Fitting a nanobody to a helical site on a Paraglomus protein

A surface that mixes oily and charged side chains poses a double problem: a binder must cover the nonpolar groups without stranding the polar ones away from water. The site considered here, on the Paraglomus protein 10634_t:CDS:1, sets leucines and a phenylalanine among glutamate, glutamine and arginine, spread over helices and adjoining loops.

The target sequence, which may be one domain of the protein, is: MSVQKTTPLLRSERDLCYNFRDLYFSCLEKAGIEDPTKVEEDKVLRKKAETFGCLKKNDQYKRACPSSWVKYFNKKVILEKQRQAILDQINAEKQAT

The starting nanobody is: QVQLVESGGGLVQAGGSLRLSCAASGRTSSIFVTAWFRQAPGKEREFVAAVVSGGPTFYADSVKGRFTISRDNAKNTVFLQMNSLKPEDTAVYYCAAAETSLGSVDPSGYSYWGQGTQVTVSS

Backbone model:
Amino acid sequence: MSVQKTTPLLRSERDLCYNFRDLYFSCLEKAGIEDPTKVEEDKVLRKKAETFGCLKKNDQYKRACPSSWVKYFNKKVILEKQRQAILDQINAEKQAT
Amino acid sequence: QVQLVESGGGLVQAGGSLRLSCAASGRTSSIFVTAWFRQAPGKEREFVAAVVSGGPTFYADSVKGRFTISRDNAKNTVFLQMNSLKPEDTAVYYCAAAETSLGSVDPSGYSYWGQGTQVTVSS
């Protein structure tokens, strides 16, 4: 389902990729799934994603985006959540005075 | 796997209209993008229009405002409505389908092709 492309994407292709990516990530958030990289590896998370209709959105996302971009975007979600959790901990410690 | 059959081509006067059809059969659920390309004698195939399953449509600049691509979900059929036809629209029109939207303006991005239908626009 993922596609490899050797030339730069057209703006329309990039915008389509971003739109389906955002629909998929929004679906995962509503389903309470924090880590997109685990959806295909974990039967419980995959079933949860399926129940919320996120697997169809994942298919569209993978068909619209280069495979390397899919890997990057999925990993970035969890890295950004980890970064934000650290910042929240720092802020909470400052306010615990 | 997937078979595509075009129909609706023919001879038409400049300023006239034609509607092309592309009927898909086989594993049609694998289709993500359906597009029309055209090829005039001595020229390379060029992108005309595309429709993404559950998504938008795209047009070459030369046909915007004159051509409309649409899909009949019930019949697995994609249409190209061609209005205000010009002699330079004369070509063999090909239906093509792909499992991805990447390279969708390039013929090499498409795995399935119809045999083509001739459109001739006389002055």

All structures are computed, and each effect on binding is a prediction from how a model judges the interface, not a measurement. Numbering runs sequentially along each chain, without an antibody scheme.

At the start, the nanobody's CDR1 and CDR2 loops lie mainly against the target's helical residues Ser12, Leu16, Phe20, Gln60, Arg63 and Ala64. CDR3 hydrogen-bonds to the target's Glu13 and Arg63 and reaches its loops around Leu9 and Pro66. Each trial makes replacements in the incumbent, the best design so far, and is compared with it. Replaced residues always belong to the binder.

Trial 1 is Glu99Gly in CDR3, and the modelled interface is essentially unchanged, so the starting design stays. Glu99 hydrogen-bonds through its backbone to the target's Arg63, whereas glycine only grazes that residue. The binder's Thr100 gains a bond to the Arg63 backbone, which may compensate.

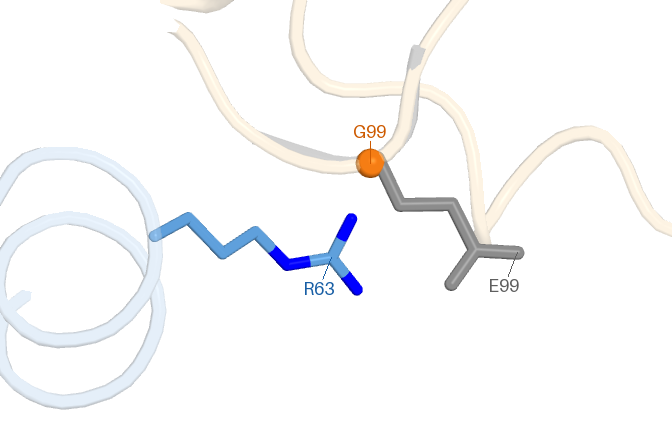
Glu99Gly beside target Arg63, with the old side chain in gray, the new in orange and target residues in blue. Only one of the repeated predictions is pictured each time, with dashes for its possible hydrogen bonds; some don't hold up in repeat predictions, and the text doesn't count them.

Trial 2 combines Val52Asn/Leu102Met, and the modelled interface deteriorates. In the incumbent, Val52 of CDR2 rests on the target's Leu16 and Phe20, and Leu102 of CDR3 on its Val3, Leu9, Cys65 and Pro66. The variant has no reliable pose and is dropped. A polar amide may suit the first patch poorly, or flexible methionine may fit the second less snugly.

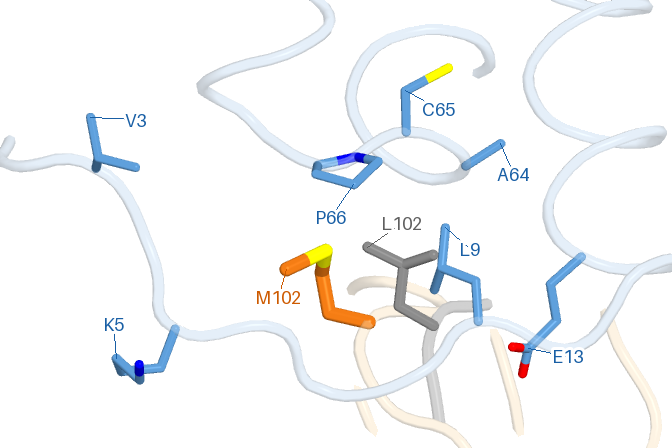
Leu102Met with target residues including Val3, Leu9, Cys65 and Pro66.

With Ser30Asp in CDR1, trial 3 is more likely to bind, by the model, and becomes the incumbent. Both residues make the same backbone hydrogen bond to the target's Arg63, so the contacts do not explain the gain. A negative charge near the arginine may help, although no salt bridge is seen.

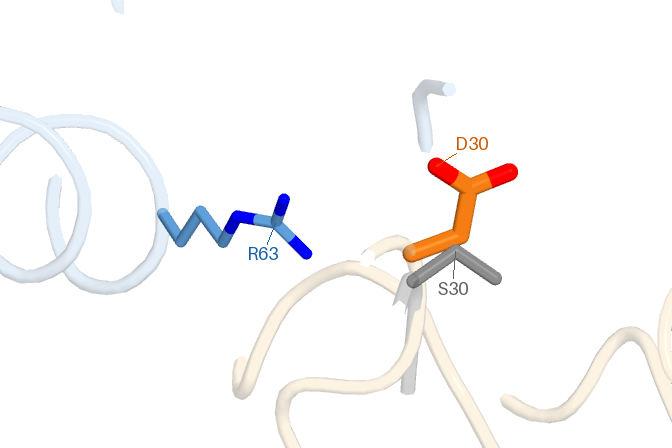
Ser30Asp beside target Arg63.

Trial 4 makes Phe32His in CDR1, and the modelled interface deteriorates sharply. Phe32 lies against the target's Phe20, Gln60, Arg63 and Ala64, while with histidine the model cannot place the binder confidently. The smaller, more polar ring is probably a poor substitute for a broad nonpolar face, and Phe32 stays.

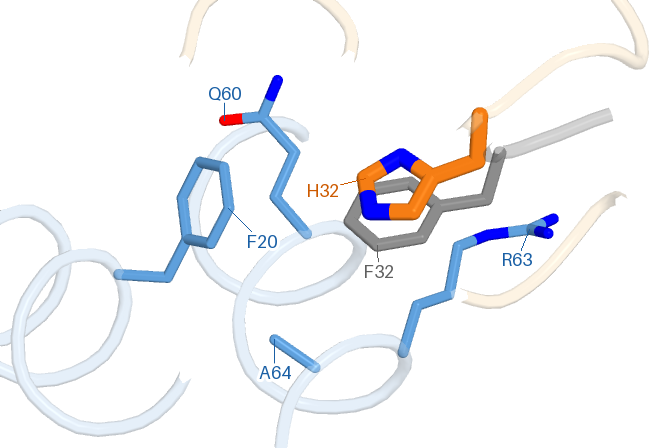
Phe32His among target Phe20, Gln60, Arg63 and Ala64.

Ser101Glu in CDR3, trial 5, is far less likely to bind, by the model, and is discarded. Ser101 forms a backbone-to-backbone hydrogen bond with the target's Arg63, and the variant has no dependable pose. Such a bond requires the chains to approach closely, perhaps leaving little room for a longer side chain.

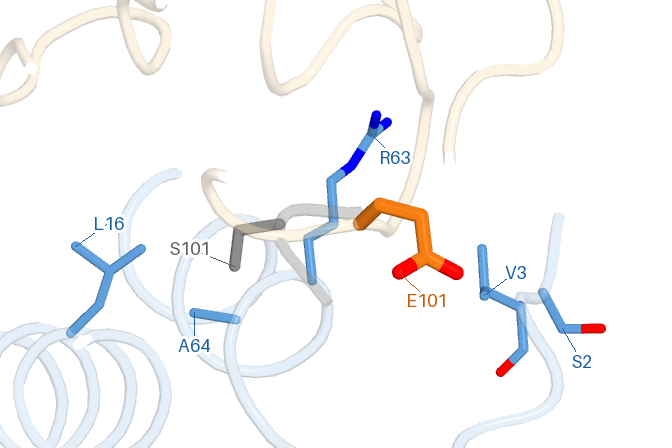
Ser101Glu, laid onto the earlier design's pose, near target Leu16, Arg63 and Ala64.

Trial 6 pairs Ala98Gly/Val105Phe in CDR3, and the modelled interface improves greatly. Position 98 has no consistent target contact before or after. Val105 only brushes the target's Leu10, whereas phenylalanine spreads across Leu10, Ser12 and Glu13. The binder's Thr100 also gains a bond to the Arg63 backbone, and its Leu102 reaches Ala64. The ring plausibly covers more surface, but glycine may also let the loop settle, so neither can take sole credit. Both are carried forward.

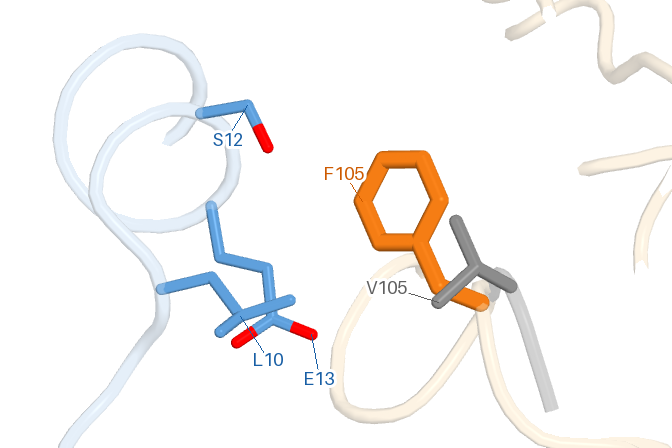
Val105Phe with target Leu10, Ser12 and Glu13.

In trial 7, Pro56Arg/Ser101Phe makes binding much less likely, by the model, and the incumbent stands. Pro56 of CDR2 sits on the target's Leu16, and Ser101 holds the backbone link to Arg63; no trustworthy pose remains once they are replaced. Crowding at 101 would agree with the glutamate result, but swapping a rigid, nonpolar proline for arginine could hurt too.

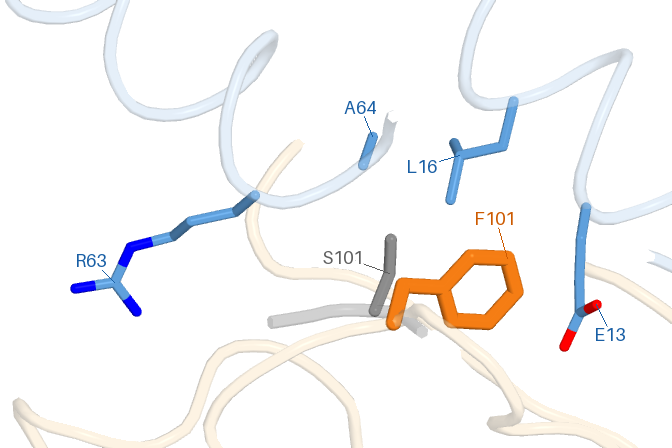
Ser101Phe near target Glu13, Leu16, Arg63 and Ala64.

Trial 8 introduces Thr100Ala/Phe105Ile in CDR3, and the modelled interface deteriorates severely. Alanine lacks the hydroxyl that bonds to the backbone of the target's Arg63, and isoleucine lacks the flat ring that covers Leu10, Ser12 and Glu13. Either loss could matter, and the pose is too uncertain to show new contacts. Neither replacement is kept.

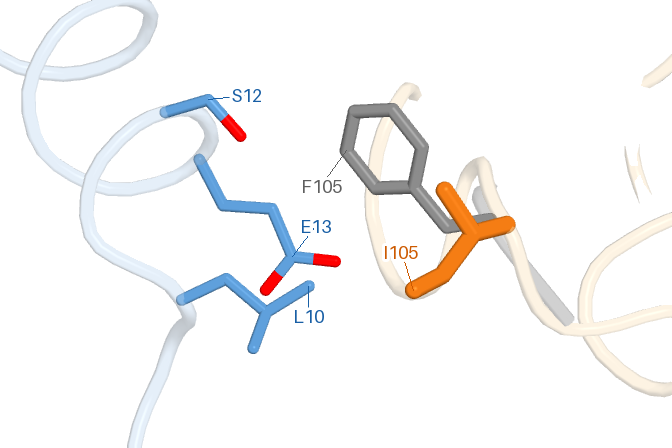
Phe105Ile, laid onto the earlier design's pose, with target Leu10, Ser12 and Glu13.

Leu102His/Gly103Arg follows in trial 9 and is far less likely to bind, by the model, so it is set aside. Leucine touches the target's Leu9, Ala64 and Pro66, while histidine retains only Leu9. Arg103 keeps glycine's backbone bond to the target's Glu13 but forms no salt bridge. The binder's Ser104 gains a backbone bond to Glu13, and Thr100 loses its bond to Arg63. Thinner nonpolar packing is a plausible cause, though the arginine's bulk may contribute.

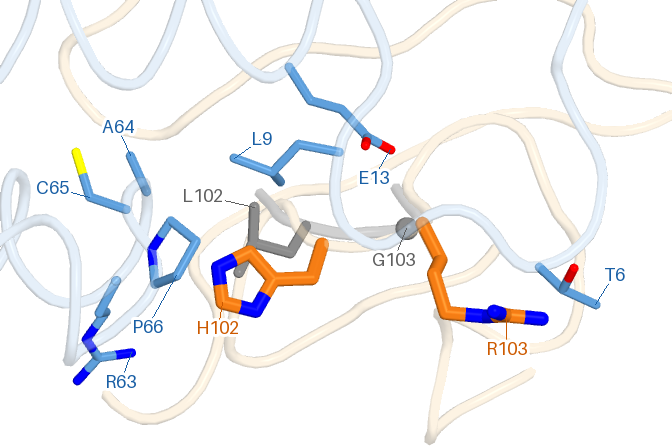
Leu102His/Gly103Arg with target residues including Leu9, Glu13, Ala64 and Pro66.

Trial 10 applies Glu99Gly to the present incumbent, and the modelled interface holds about level. This time glycine preserves the backbone bond to the target's Arg63, although the binder's Phe58 slips from Ser12 and its Phe105 from Glu13. The glutamate side chain appears dispensable, but removing it gains nothing and it stays.

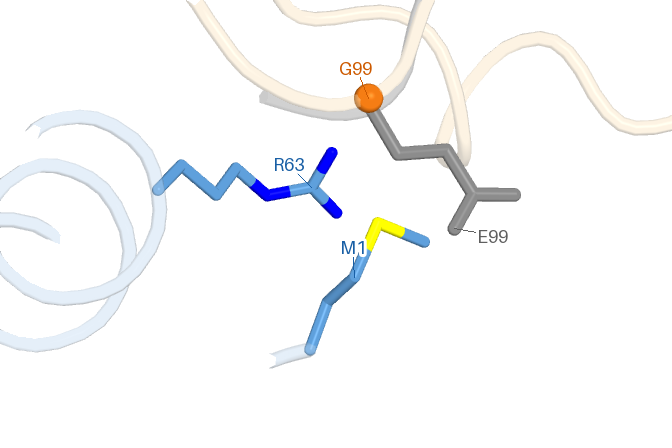
Glu99Gly with target Met1 and Arg63.

Under Glu99Asp/Leu102Phe, trial 11, the modelled interface deteriorates badly, and the pair is rejected. Aspartate loses the backbone bond to the target's Arg63. Phenylalanine meets Cys65 and Pro66 but gives up leucine's hold on Leu9 and Ala64. Bonds from the binder's Ser53 to Gln60 and Thr100 to Arg63 also vanish. Since position 99 tolerates glycine, the bulky ring is the likelier culprit, but aspartate is not tested alone.

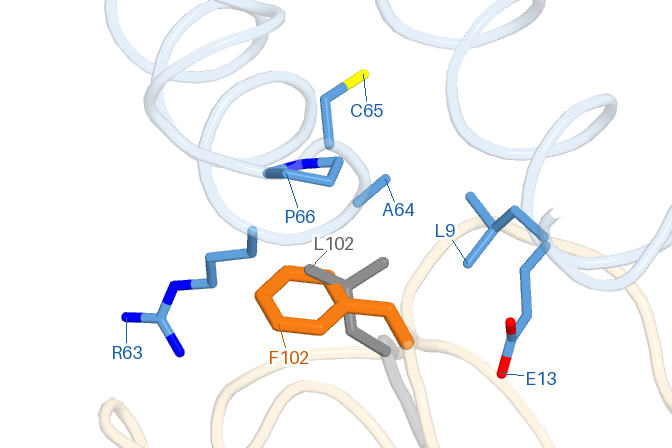
Leu102Phe with target residues including Leu9, Ala64, Cys65 and Pro66.

Trial 12, Gly54Ser in CDR2, is less likely to bind, by the model. Glycine only skims the target's Phe20 and Gln60. Serine presses on Phe20, but the neighbouring Ser53 loses its backbone bond to Gln60. The added contact may come at the price of a turn shape that glycine allows, and Gly54 remains.

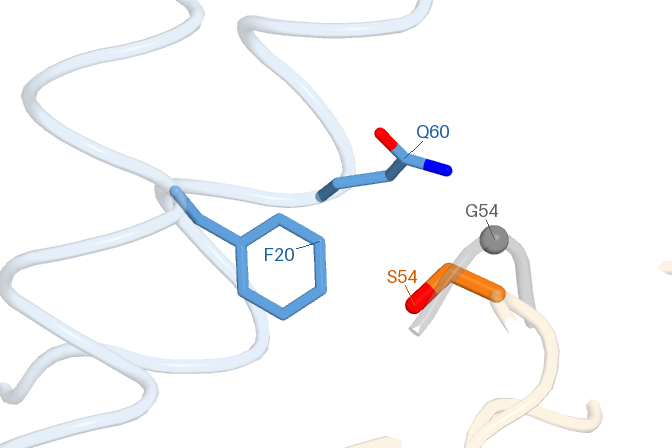
Gly54Ser beside target Phe20 and Gln60.

Val52Pro in trial 13 causes the modelled interface to deteriorate steeply, so valine is retained. Valine spans the target's Leu16 and Phe20, whereas proline reaches only Leu16, and the binder's Leu102 loses Ala64. Nonpolar character alone seems insufficient here: proline has a different shape and also constrains the backbone.

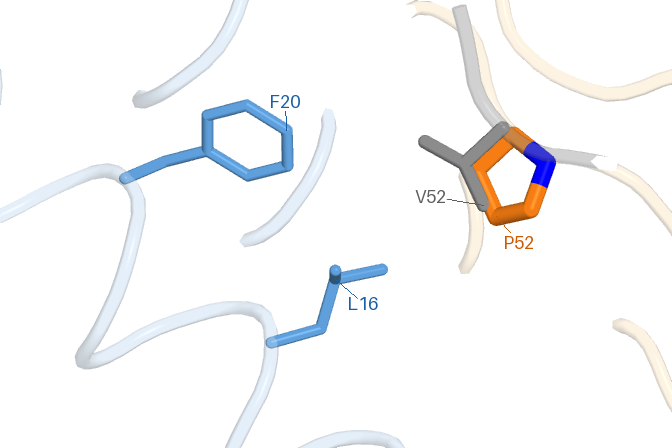
Val52Pro against target Leu16 and Phe20.

Trial 14 makes Ser104Leu in CDR3, and the modelled interface improves, giving a new incumbent. Serine hardly meets the target's Glu13, while leucine bonds to it through the backbone. Meanwhile the binder loses the contacts of Phe58 with Ser12, Thr100 with Arg63 and Leu102 with Ala64. Leucine may favor a useful loop shape, but this mixed exchange does not fully explain the gain.

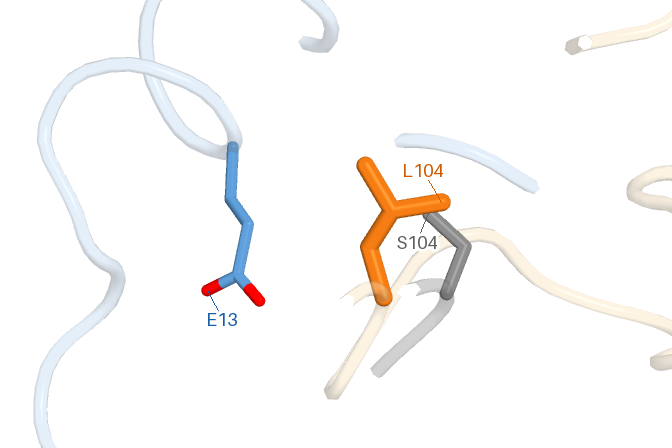
Ser104Leu beside target Glu13.

Trial 15 joins Ser53Val/Glu99Gly, and the design is about as likely to bind, by the model, so the incumbent is kept. Position 53 stays at the fringe of the target's Phe20 and Gln60, and Gly99 maintains the backbone bond to Arg63. Neither side chain appears to carry much of this interface.

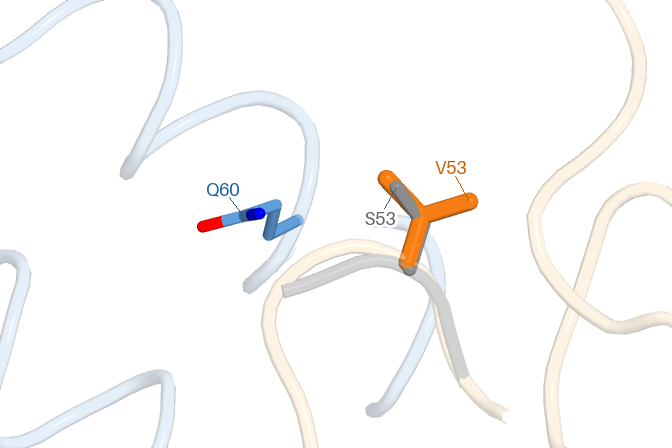
Ser53Val beside target Gln60.

In trial 16, Phe32Pro/Phe58Tyr makes the modelled interface deteriorate drastically, and it is not adopted. The incumbent's Phe32 covers the target's Phe20, Gln60, Arg63 and Ala64, while its Phe58 in CDR2 merely brushes Ser12. The variant yields no credible pose. Given the histidine result, losing the ring at 32 is the likelier cause, though tyrosine's share is unknown.

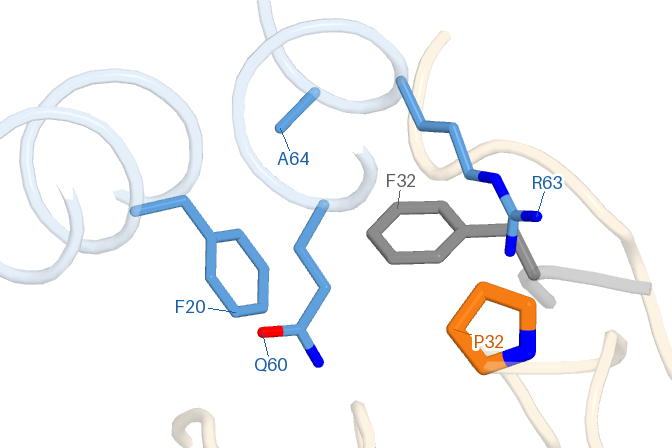
Phe32Pro among target Phe20, Gln60, Arg63 and Ala64.

The best design overall comes from trial 14 and carries Ser30Asp/Ala98Gly/Ser104Leu/Val105Phe. It has a confidently predicted interface and is far more likely to bind, by the model, than the starting nanobody.

Its sequence is: QVQLVESGGGLVQAGGSLRLSCAASGRTSDIFVTAWFRQAPGKEREFVAAVVSGGPTFYADSVKGRFTISRDNAKNTVFLQMNSLKPEDTAVYYCAAGETSLGLFDPSGYSYWGQGTQVTVSS

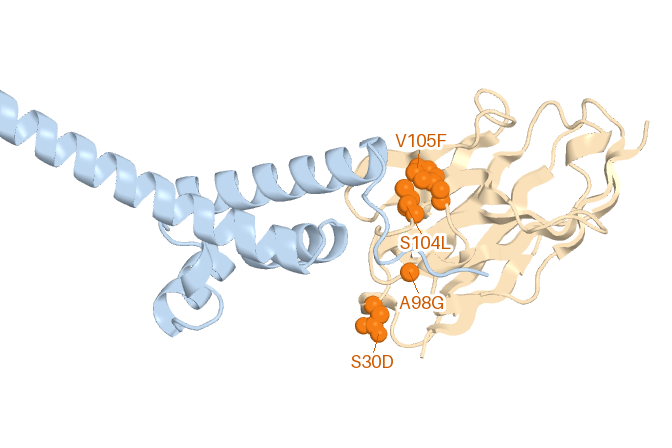
The final complex, with the target in pale blue, the binder in pale orange and side chains that differ from the start as orange spheres.

Against this target, the predictions favor well-fitted nonpolar side chains alongside backbone hydrogen bonds. The binder's Phe32 covers the patch around the target's Phe20 and Ala64, and Val52 spans Leu16 and Phe20, with Pro56 also on Leu16. Leu102 lies against the target's Leu9, Cys65 and Pro66, and Phe105 against Leu10 and Ser12. The preferences at 56, 102 and 105, like that for Gly98, rest only on paired replacements.

The target's charged residues are met by the binder's main chain: Arg63 by positions 29, 30, 99 and 101, and Glu13 by 103 and 104. The predictions prefer aspartate at 30, leucine at 104, glycine at 54 and a small serine at 101, while 53 and 99 show some tolerance. They argue against polar or proline substitutes at 32 and 52, bulk at 101, and trading leucine at 102 for a ring.